Biochemist: This site on a bacterial protein-tyrosine-phosphatase mixes tryptophans and prolines with charged aspartates and arginines. How does a 66-residue minibinder cover the greasy parts while accommodating the charges?

The target is: MAAPGFVDVHAHVVPSGDDGAASIEHALELCRIAVDAGTRVLFATPHAHAPWDRYPLTPARRRTYDDAFPVVRDAVAAWGLELRRGFEVFPTVLDHDVDPRDYRLDGTDAVLLEFPGWWLDYPDPIPMLVEAGRRAEAAGLVPVLAHPERCPAVSDDPSIVRPLAERGWHLCLNAPSLLGDHGGTSEKAAWQLLEDGVVTIAASDAHGLERPPRLDLAFRAVERRYGREAAVPLFDGSVLPWADRGAATVVV

The starting binder is: MIRYTEEDERAIAEYRRATRRARRLLERAEDPALRRRLEREAREVEQGFHRANREKIRAFVREQFA

This is the structural model for those sequences.
Amino acid sequence: MAAPGFVDVHAHVVPSGDDGAASIEHALELCRIAVDAGTRVLFATPHAHAPWDRYPLTPARRRTYDDAFPVVRDAVAAWGLELRRGFEVFPTVLDHDVDPRDYRLDGTDAVLLEFPGWWLDYPDPIPMLVEAGRRAEAAGLVPVLAHPERCPAVSDDPSIVRPLAERGWHLCLNAPSLLGDHGGTSEKAAWQLLEDGVVTIAASDAHGLERPPRLDLAFRAVERRYGREAAVPLFDGSVLPWADRGAATVVV
Amino acid sequence: MIRYTEEDERAIAEYRRATRRARRLLERAEDPALRRRLEREAREVEQGFHRANREKIRAFVREQFA
């Protein structure tokens, strides 16, 4: 059966001074992999801050991203790939002085928040994330929570995320977690979260050729276990709060 | 706002110190077997903290949306 046109909400595929693509050439290589794997819409989401004070979004990093993005976007449009702006936002960025709308997934009323994982210098990742999500809500956005399956609190007790999902926040798994590429603990948690019915999105979290921006293998794994009807909405961007007429939701 | 007891606050401080120590050691480890051991030990400390505070974490999340 033919796969849907994929929408990938989480990828580090445009140069920005983070740990993702380092050059336009590398960005184009990654975007080709995405296209060949069936992705039709790809959000470039560089880190806006990260644990251990990594990757603050300085003016210089912002300029690097802003300069590179249109070059990559225009080049890959000829391949049938729609590149969109966004950020992977670490929760502490959304303090009361920041407008969360400046960080949205472009063309949507959604913002991608990094669910804090292990190796954190923050013992309470859940309160920090909930505060950031509520600030996003106050700005009229829906939080998309990146890779909850990589958080030890979640792998220890997946039930803690159910109120977040019931609030209407999106839980977004890393596709590599479903395939075991982030280890057995994350793999088990990812499949448990799917079984619990609290996951609405899967994304690549691509960083380079060793973690490429492809969704096709995870799509087939979910399709094999739960069927096509359950798998398609996790990968086609249909659950996103589109604010424009996003091509992914109307491409047939 | 999770309300922690004084005992909980001491556990949080110990967790932060252990996590920083483990990260520092891992960044310097060159031996793959030592690196894997340090990663496992760090994960166990973090998971132990979350197990010990599971009910407080659940209560906090529920209260935010009550």

Structural biologist: Mainly with two helices. Every structure and effect on binding here is computed, not measured. Each mutant is built on, and compared with, the best design so far, the reference.

Biochemist: How does the binder mutant with p.Arg16Asn and p.Gln64Trp stack up against the starting reference?

Structural biologist: Behind it, as predicted affinity goes. Arg16, in the first helix, rests against target Pro123. Gln64, in the second, touches target Val130 and makes a backbone hydrogen bond with Arg134. The mutant has no reliable pose, so neither replacement can be singled out.

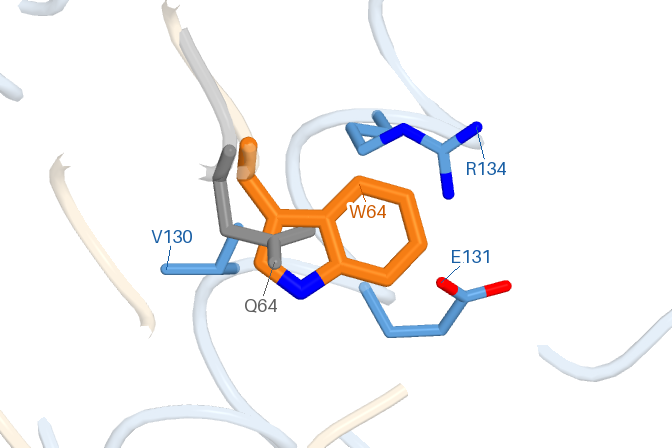
The p.Gln64Trp replacement, old side chain gray and new orange, with target Val130, Glu131 and Arg134 in blue. Each close-up shows one of several predicted models, with close polar atoms joined by dashes; the text goes by what most predictions agree on, which may be fewer bonds.

Biochemist: Are p.Arg20Tyr and p.Glu46Trp likely to strengthen binding?

Structural biologist: No, they are predicted to be neutral. Tyr20 keeps arginine's contact with target Trp52. Glu46 lies against target Trp118 and Pro152; tryptophan leaves Trp118, adds Pro123, Pro125 and Ala153, and hydrogen-bonds to the Pro123 backbone. Gains and losses may cancel, and the reference stays.

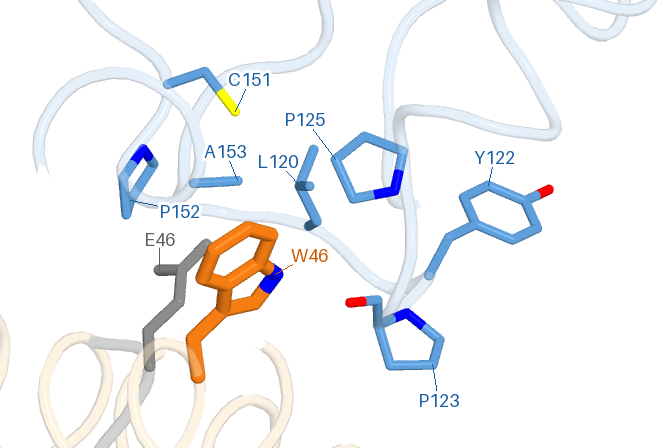
The p.Glu46Trp replacement with target Pro123, Pro125, Pro152 and Ala153.

Biochemist: Does the mutant with p.Glu46Tyr and p.Phe60Ile retain less affinity?

Structural biologist: No, its computed affinity is about the same, and it is set aside. Phe60, in the second helix, covers target Pro127 and Val130. Isoleucine is smaller, but the new pose is too uncertain to show whether Tyr46 compensates.

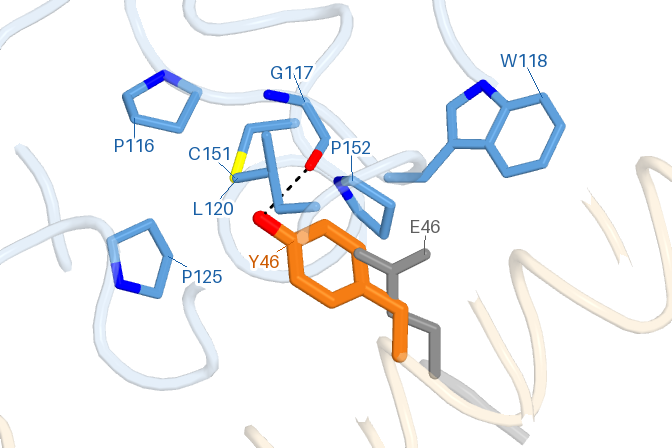
The p.Glu46Tyr replacement with target Trp118, Leu120 and Pro152.

Biochemist: If the binder carried p.Ala42Gly and p.Arg54Leu, would binding get stronger?

Structural biologist: No, it is expected to stay about the same. Glycine nearly loses alanine's contact with target Trp119. Leucine gives up arginine's salt bridge to target Asp156 and contact with Asp157, merely grazing Ala153. The contacts don't explain why this costs so little. Neither is kept.

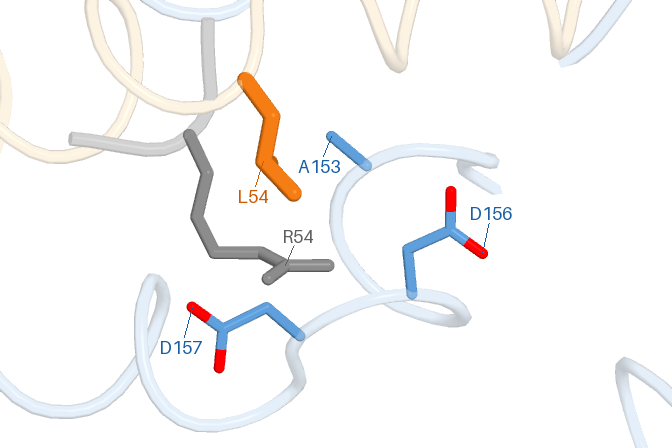
The p.Arg54Leu replacement with target Ala153, Asp156 and Asp157.

Biochemist: Do p.Ile2Met and p.Phe60Ile do anything to binding at all?

Structural biologist: Yes, they are predicted to weaken it. Ile2, in the binder's opening loop, and Phe60 both meet target Pro127. Changing both may loosen that nonpolar patch, though there is no dependable pose to check.

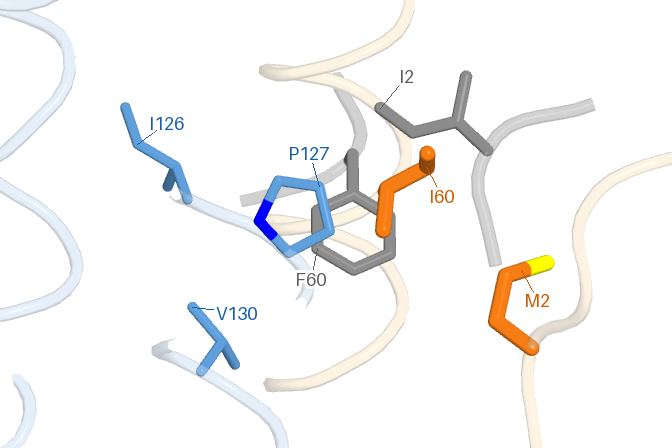
The p.Phe60Ile and p.Ile2Met replacements with target Ile126, Pro127 and Val130.

Biochemist: How does p.Arg23Ala with p.Arg58Thr compare with the reference?

Structural biologist: Roughly level in modelled binding, so the reference stands. Binder Arg23 leans on target Trp52 and Trp119 but sits near the target's own Arg54, while binder Arg58 pairs with target Asp157. Relieved repulsion might offset lost contacts, but the mutant's placement is uncertain.

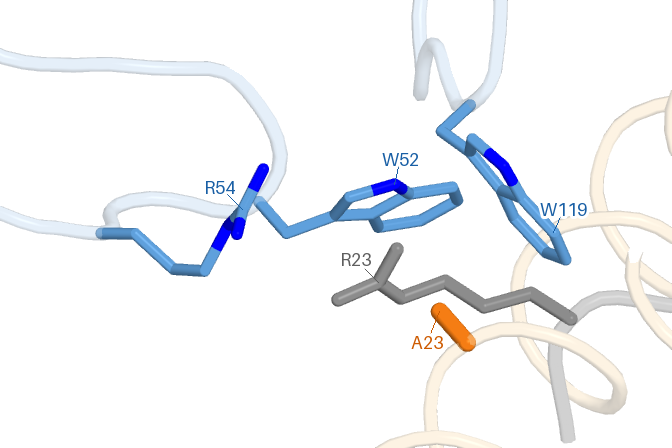
The p.Arg23Ala replacement with target Trp52, Arg54 and Trp119.

Biochemist: Are p.Gln47Phe and p.Gln64Glu likely to strengthen binding?

Structural biologist: Yes, by prediction, and this mutant becomes the reference. Gln47, in the second helix, only brushes the target, whereas phenylalanine settles against its Trp118, Pro152 and Asp156. Glu64 keeps glutamine's contacts and adds a salt bridge to target Arg134. Both aromatic packing and charge pairing could contribute.

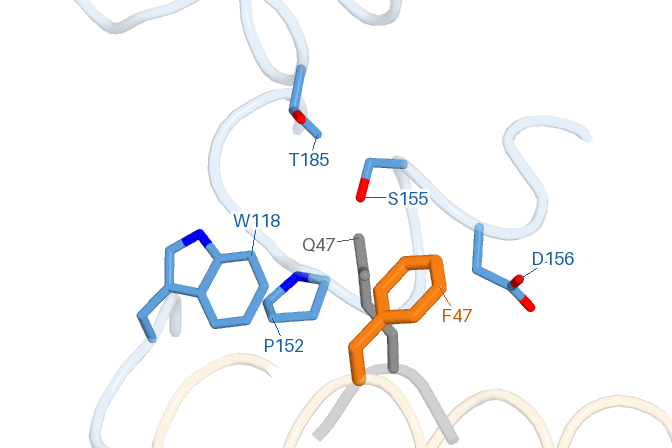
The p.Gln47Phe replacement with target Trp118, Pro152 and Asp156.

Biochemist: Does the mutant with p.Tyr15Ile and p.Phe65Tyr retain less affinity?

Structural biologist: Yes, far less in the model. Tyr15 touches target Pro123, and Phe65 nestles among target Val130, Pro163, Leu164, Arg167 and Trp169. A hydroxyl may be costly in that largely nonpolar pocket, but losing the Tyr15 ring could also matter. No trustworthy pose emerges.

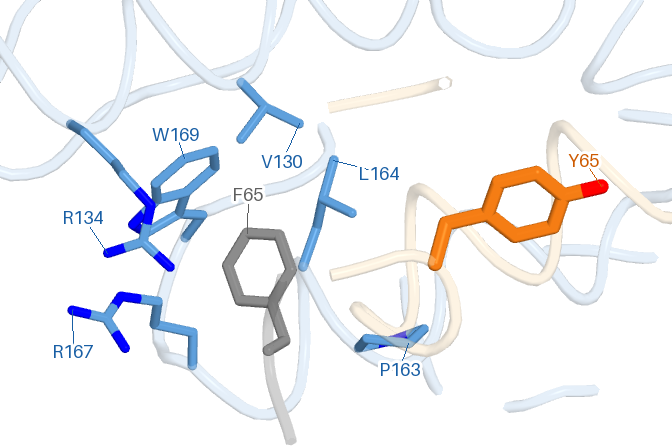
The p.Phe65Tyr replacement laid onto the reference pose, with target Val130, Pro163, Leu164 and Trp169.

Biochemist: With p.Phe47Arg and p.His50Tyr, would binding get stronger?

Structural biologist: No, predicted binding stays about the same, and the reference holds. Arg47 loses phenylalanine's packing and finds no stable partner. Tyr50, a helical turn along, meets target Pro125, Pro152 and Ala153, as histidine does. Its larger ring might offset the loss.

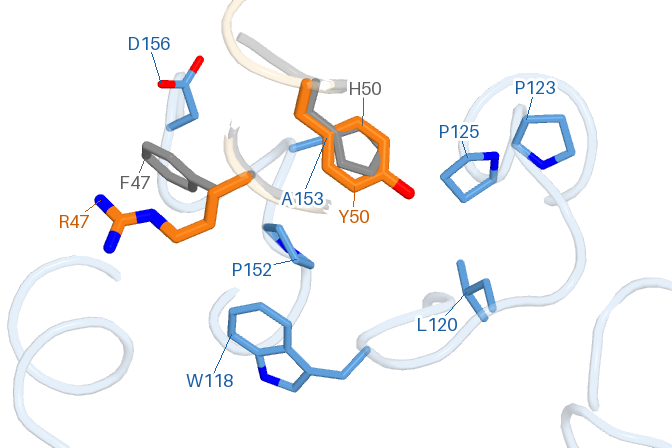
The p.His50Tyr and p.Phe47Arg replacements with target Trp118, Pro125, Pro152 and Ala153.

Biochemist: Do p.Thr19Ile and p.His50Tyr do anything to binding?

Structural biologist: Yes, they strengthen it in the prediction, and both join the reference. Thr19, in the first helix, only skims the target, while isoleucine sits against its Trp52 and Trp119, plausibly a better match for indole rings. Tyr50 keeps histidine's partners, and binder Phe47 gains target Ser155. Neither replacement appears alone, so the credit belongs to the pair.

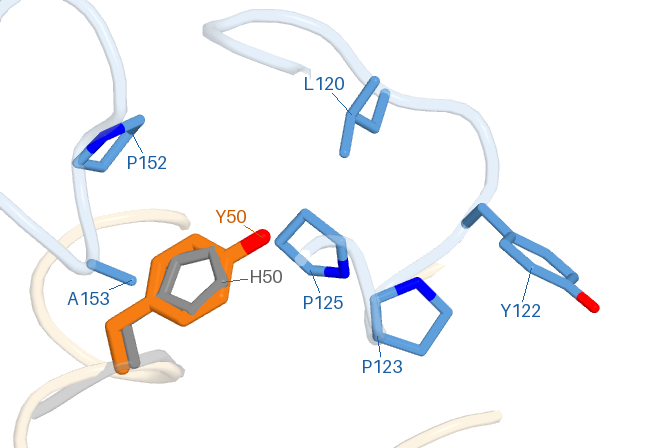
The p.His50Tyr replacement with target Pro125, Pro152 and Ala153.

Biochemist: How does p.Arg20Ala with p.Phe65Asn stack up?

Structural biologist: Far behind in computed binding. Alanine probably cannot reach target Trp52 as Arg20 does, and small, polar asparagine seems a poor filling for the pocket around binder Phe65. That is inference, since the mutant cannot be placed reliably.

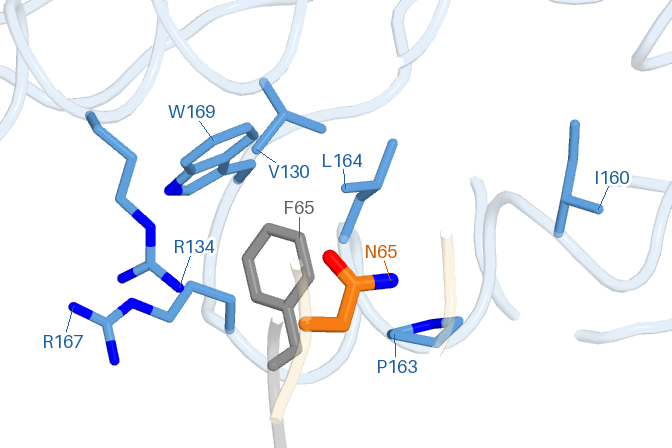
The p.Phe65Asn replacement laid onto the reference pose, with target Val130, Pro163, Leu164 and Trp169.

Biochemist: Are p.Ile19Glu and p.Phe60Ile likely to strengthen binding?

Structural biologist: No, they are predicted to weaken it greatly. Position 19 trades target Trp52 and Trp119 for Leu120, perhaps because a carboxylate is costly to bury between rings. Position 60 keeps target Pro127 but loses Ile126 and Val130. The binder also shifts, and its Leu26 and Ala42 come off target Trp119.

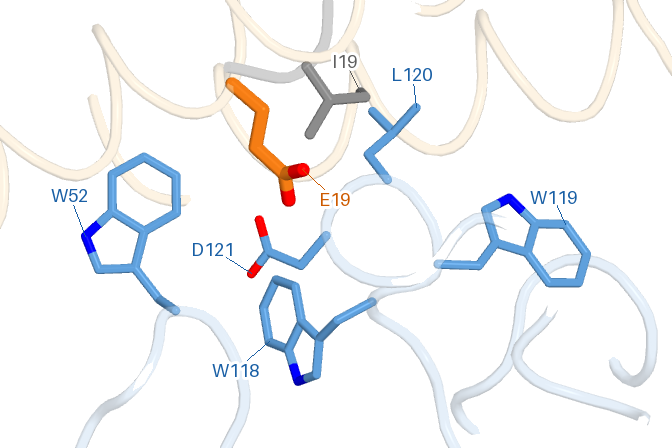
The p.Ile19Glu replacement with target Trp52, Trp119 and Leu120.

Biochemist: Does the mutant with p.Val61Ile and p.Glu64Asn retain less affinity?

Structural biologist: Yes, it is expected to retain less. Ile61 adds target Ile126 and Leu164 to valine's contact with Pro163. Shorter, neutral Asn64 keeps the backbone hydrogen bond with target Arg134 but loses the salt bridge and the Val130 contact, which may outweigh the added packing.

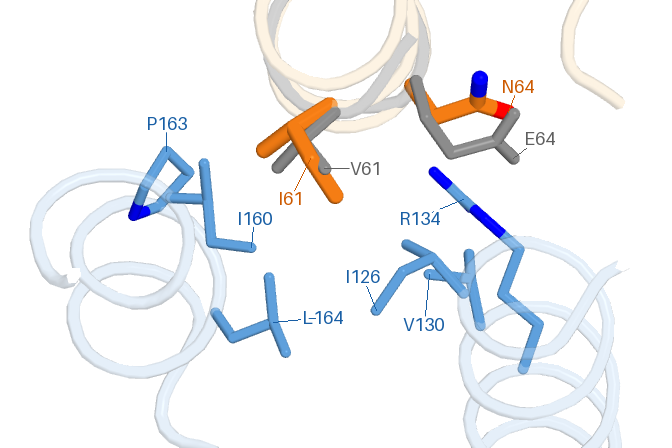
The p.Val61Ile and p.Glu64Asn replacements with target Ile126, Val130, Arg134, Pro163 and Leu164.

Biochemist: If the binder carried p.Ala42Tyr and p.Arg58Asp, would binding get stronger?

Structural biologist: No, modelled binding weakens sharply. Tyrosine may crowd target Trp119 where alanine fits, and aspartate puts a like charge where Arg58 pairs with target Asp157. The earlier Gly42 and Thr58 mutants hold level, suggesting bulk or repulsion matters more than lost contacts, though this pose is unresolved.

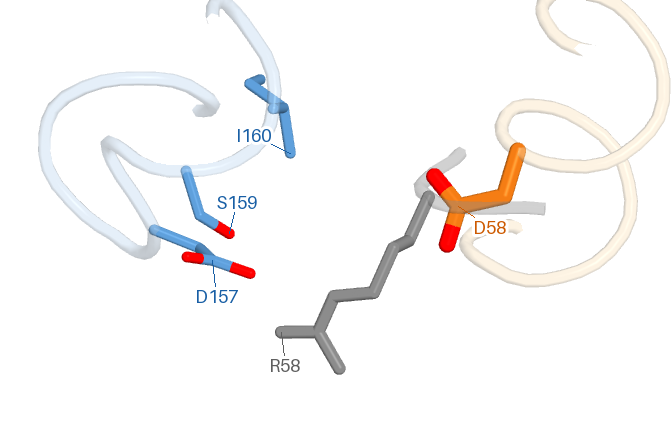
The p.Arg58Asp replacement with target Asp157, Ser159 and Ile160.

Biochemist: Do p.Met1Ser and p.Glu39Ile do anything to binding?

Structural biologist: Yes, they greatly strengthen predicted binding, and both are kept. Neither residue at position 1 has a lasting target contact. Position 39, in the second helix, meets target Trp119 either way, but hydrocarbon plausibly suits that ring better than a carboxylate. Elsewhere, binder Ile12 gains target Tyr122, binder Arg16 gains target Asp121, and binder Tyr15 hydrogen-bonds to the target's Leu120 backbone, while binder Tyr4 loses its hydrogen bond to target Asp124. The replacements' shares cannot be separated.

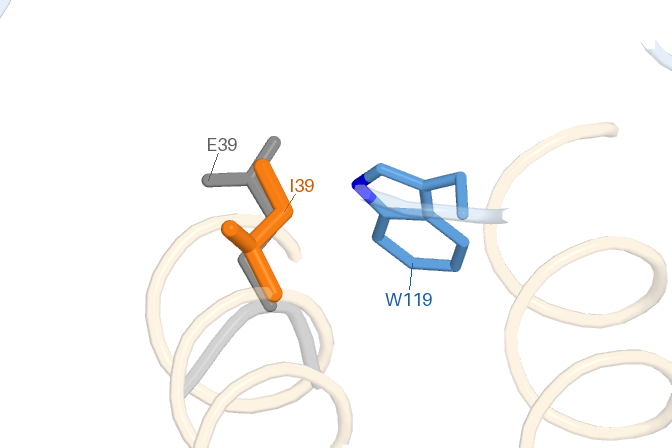
The p.Glu39Ile replacement with target Trp119.

Biochemist: Which design is best overall?

Structural biologist: That one, with predicted binding far better than the start's. It carries p.Met1Ser, p.Thr19Ile, p.Glu39Ile, p.Gln47Phe, p.His50Tyr and p.Gln64Glu, and its interface is confidently modelled.

Its sequence is: SIRYTEEDERAIAEYRRAIRRARRLLERAEDPALRRRLIREAREVEFGFYRANREKIRAFVREEFA

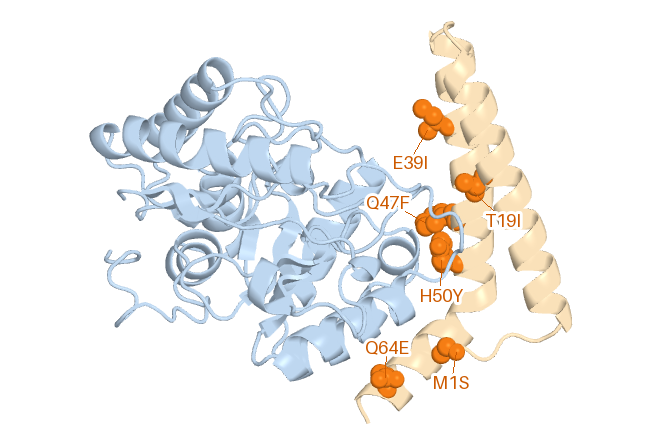
The whole final complex, target pale blue and binder pale orange, with side chains that differ from the start as orange spheres.

Biochemist: So what does this target want from a binder?

Structural biologist: Allowing for the paired replacements, the predictions favor nonpolar cover for its tryptophans: isoleucine at binder positions 19 and 39, with a small residue at 42. They favor aromatic rings at 47 and 50 around target Pro152, and phenylalanine at 60 and 65 around target Val130. At the edge, they favor glutamate at 64 opposite target Arg134. They suggest avoiding negative charge at 19 or 58, bulk at 42, a short neutral amide at 64, and added polarity at 65.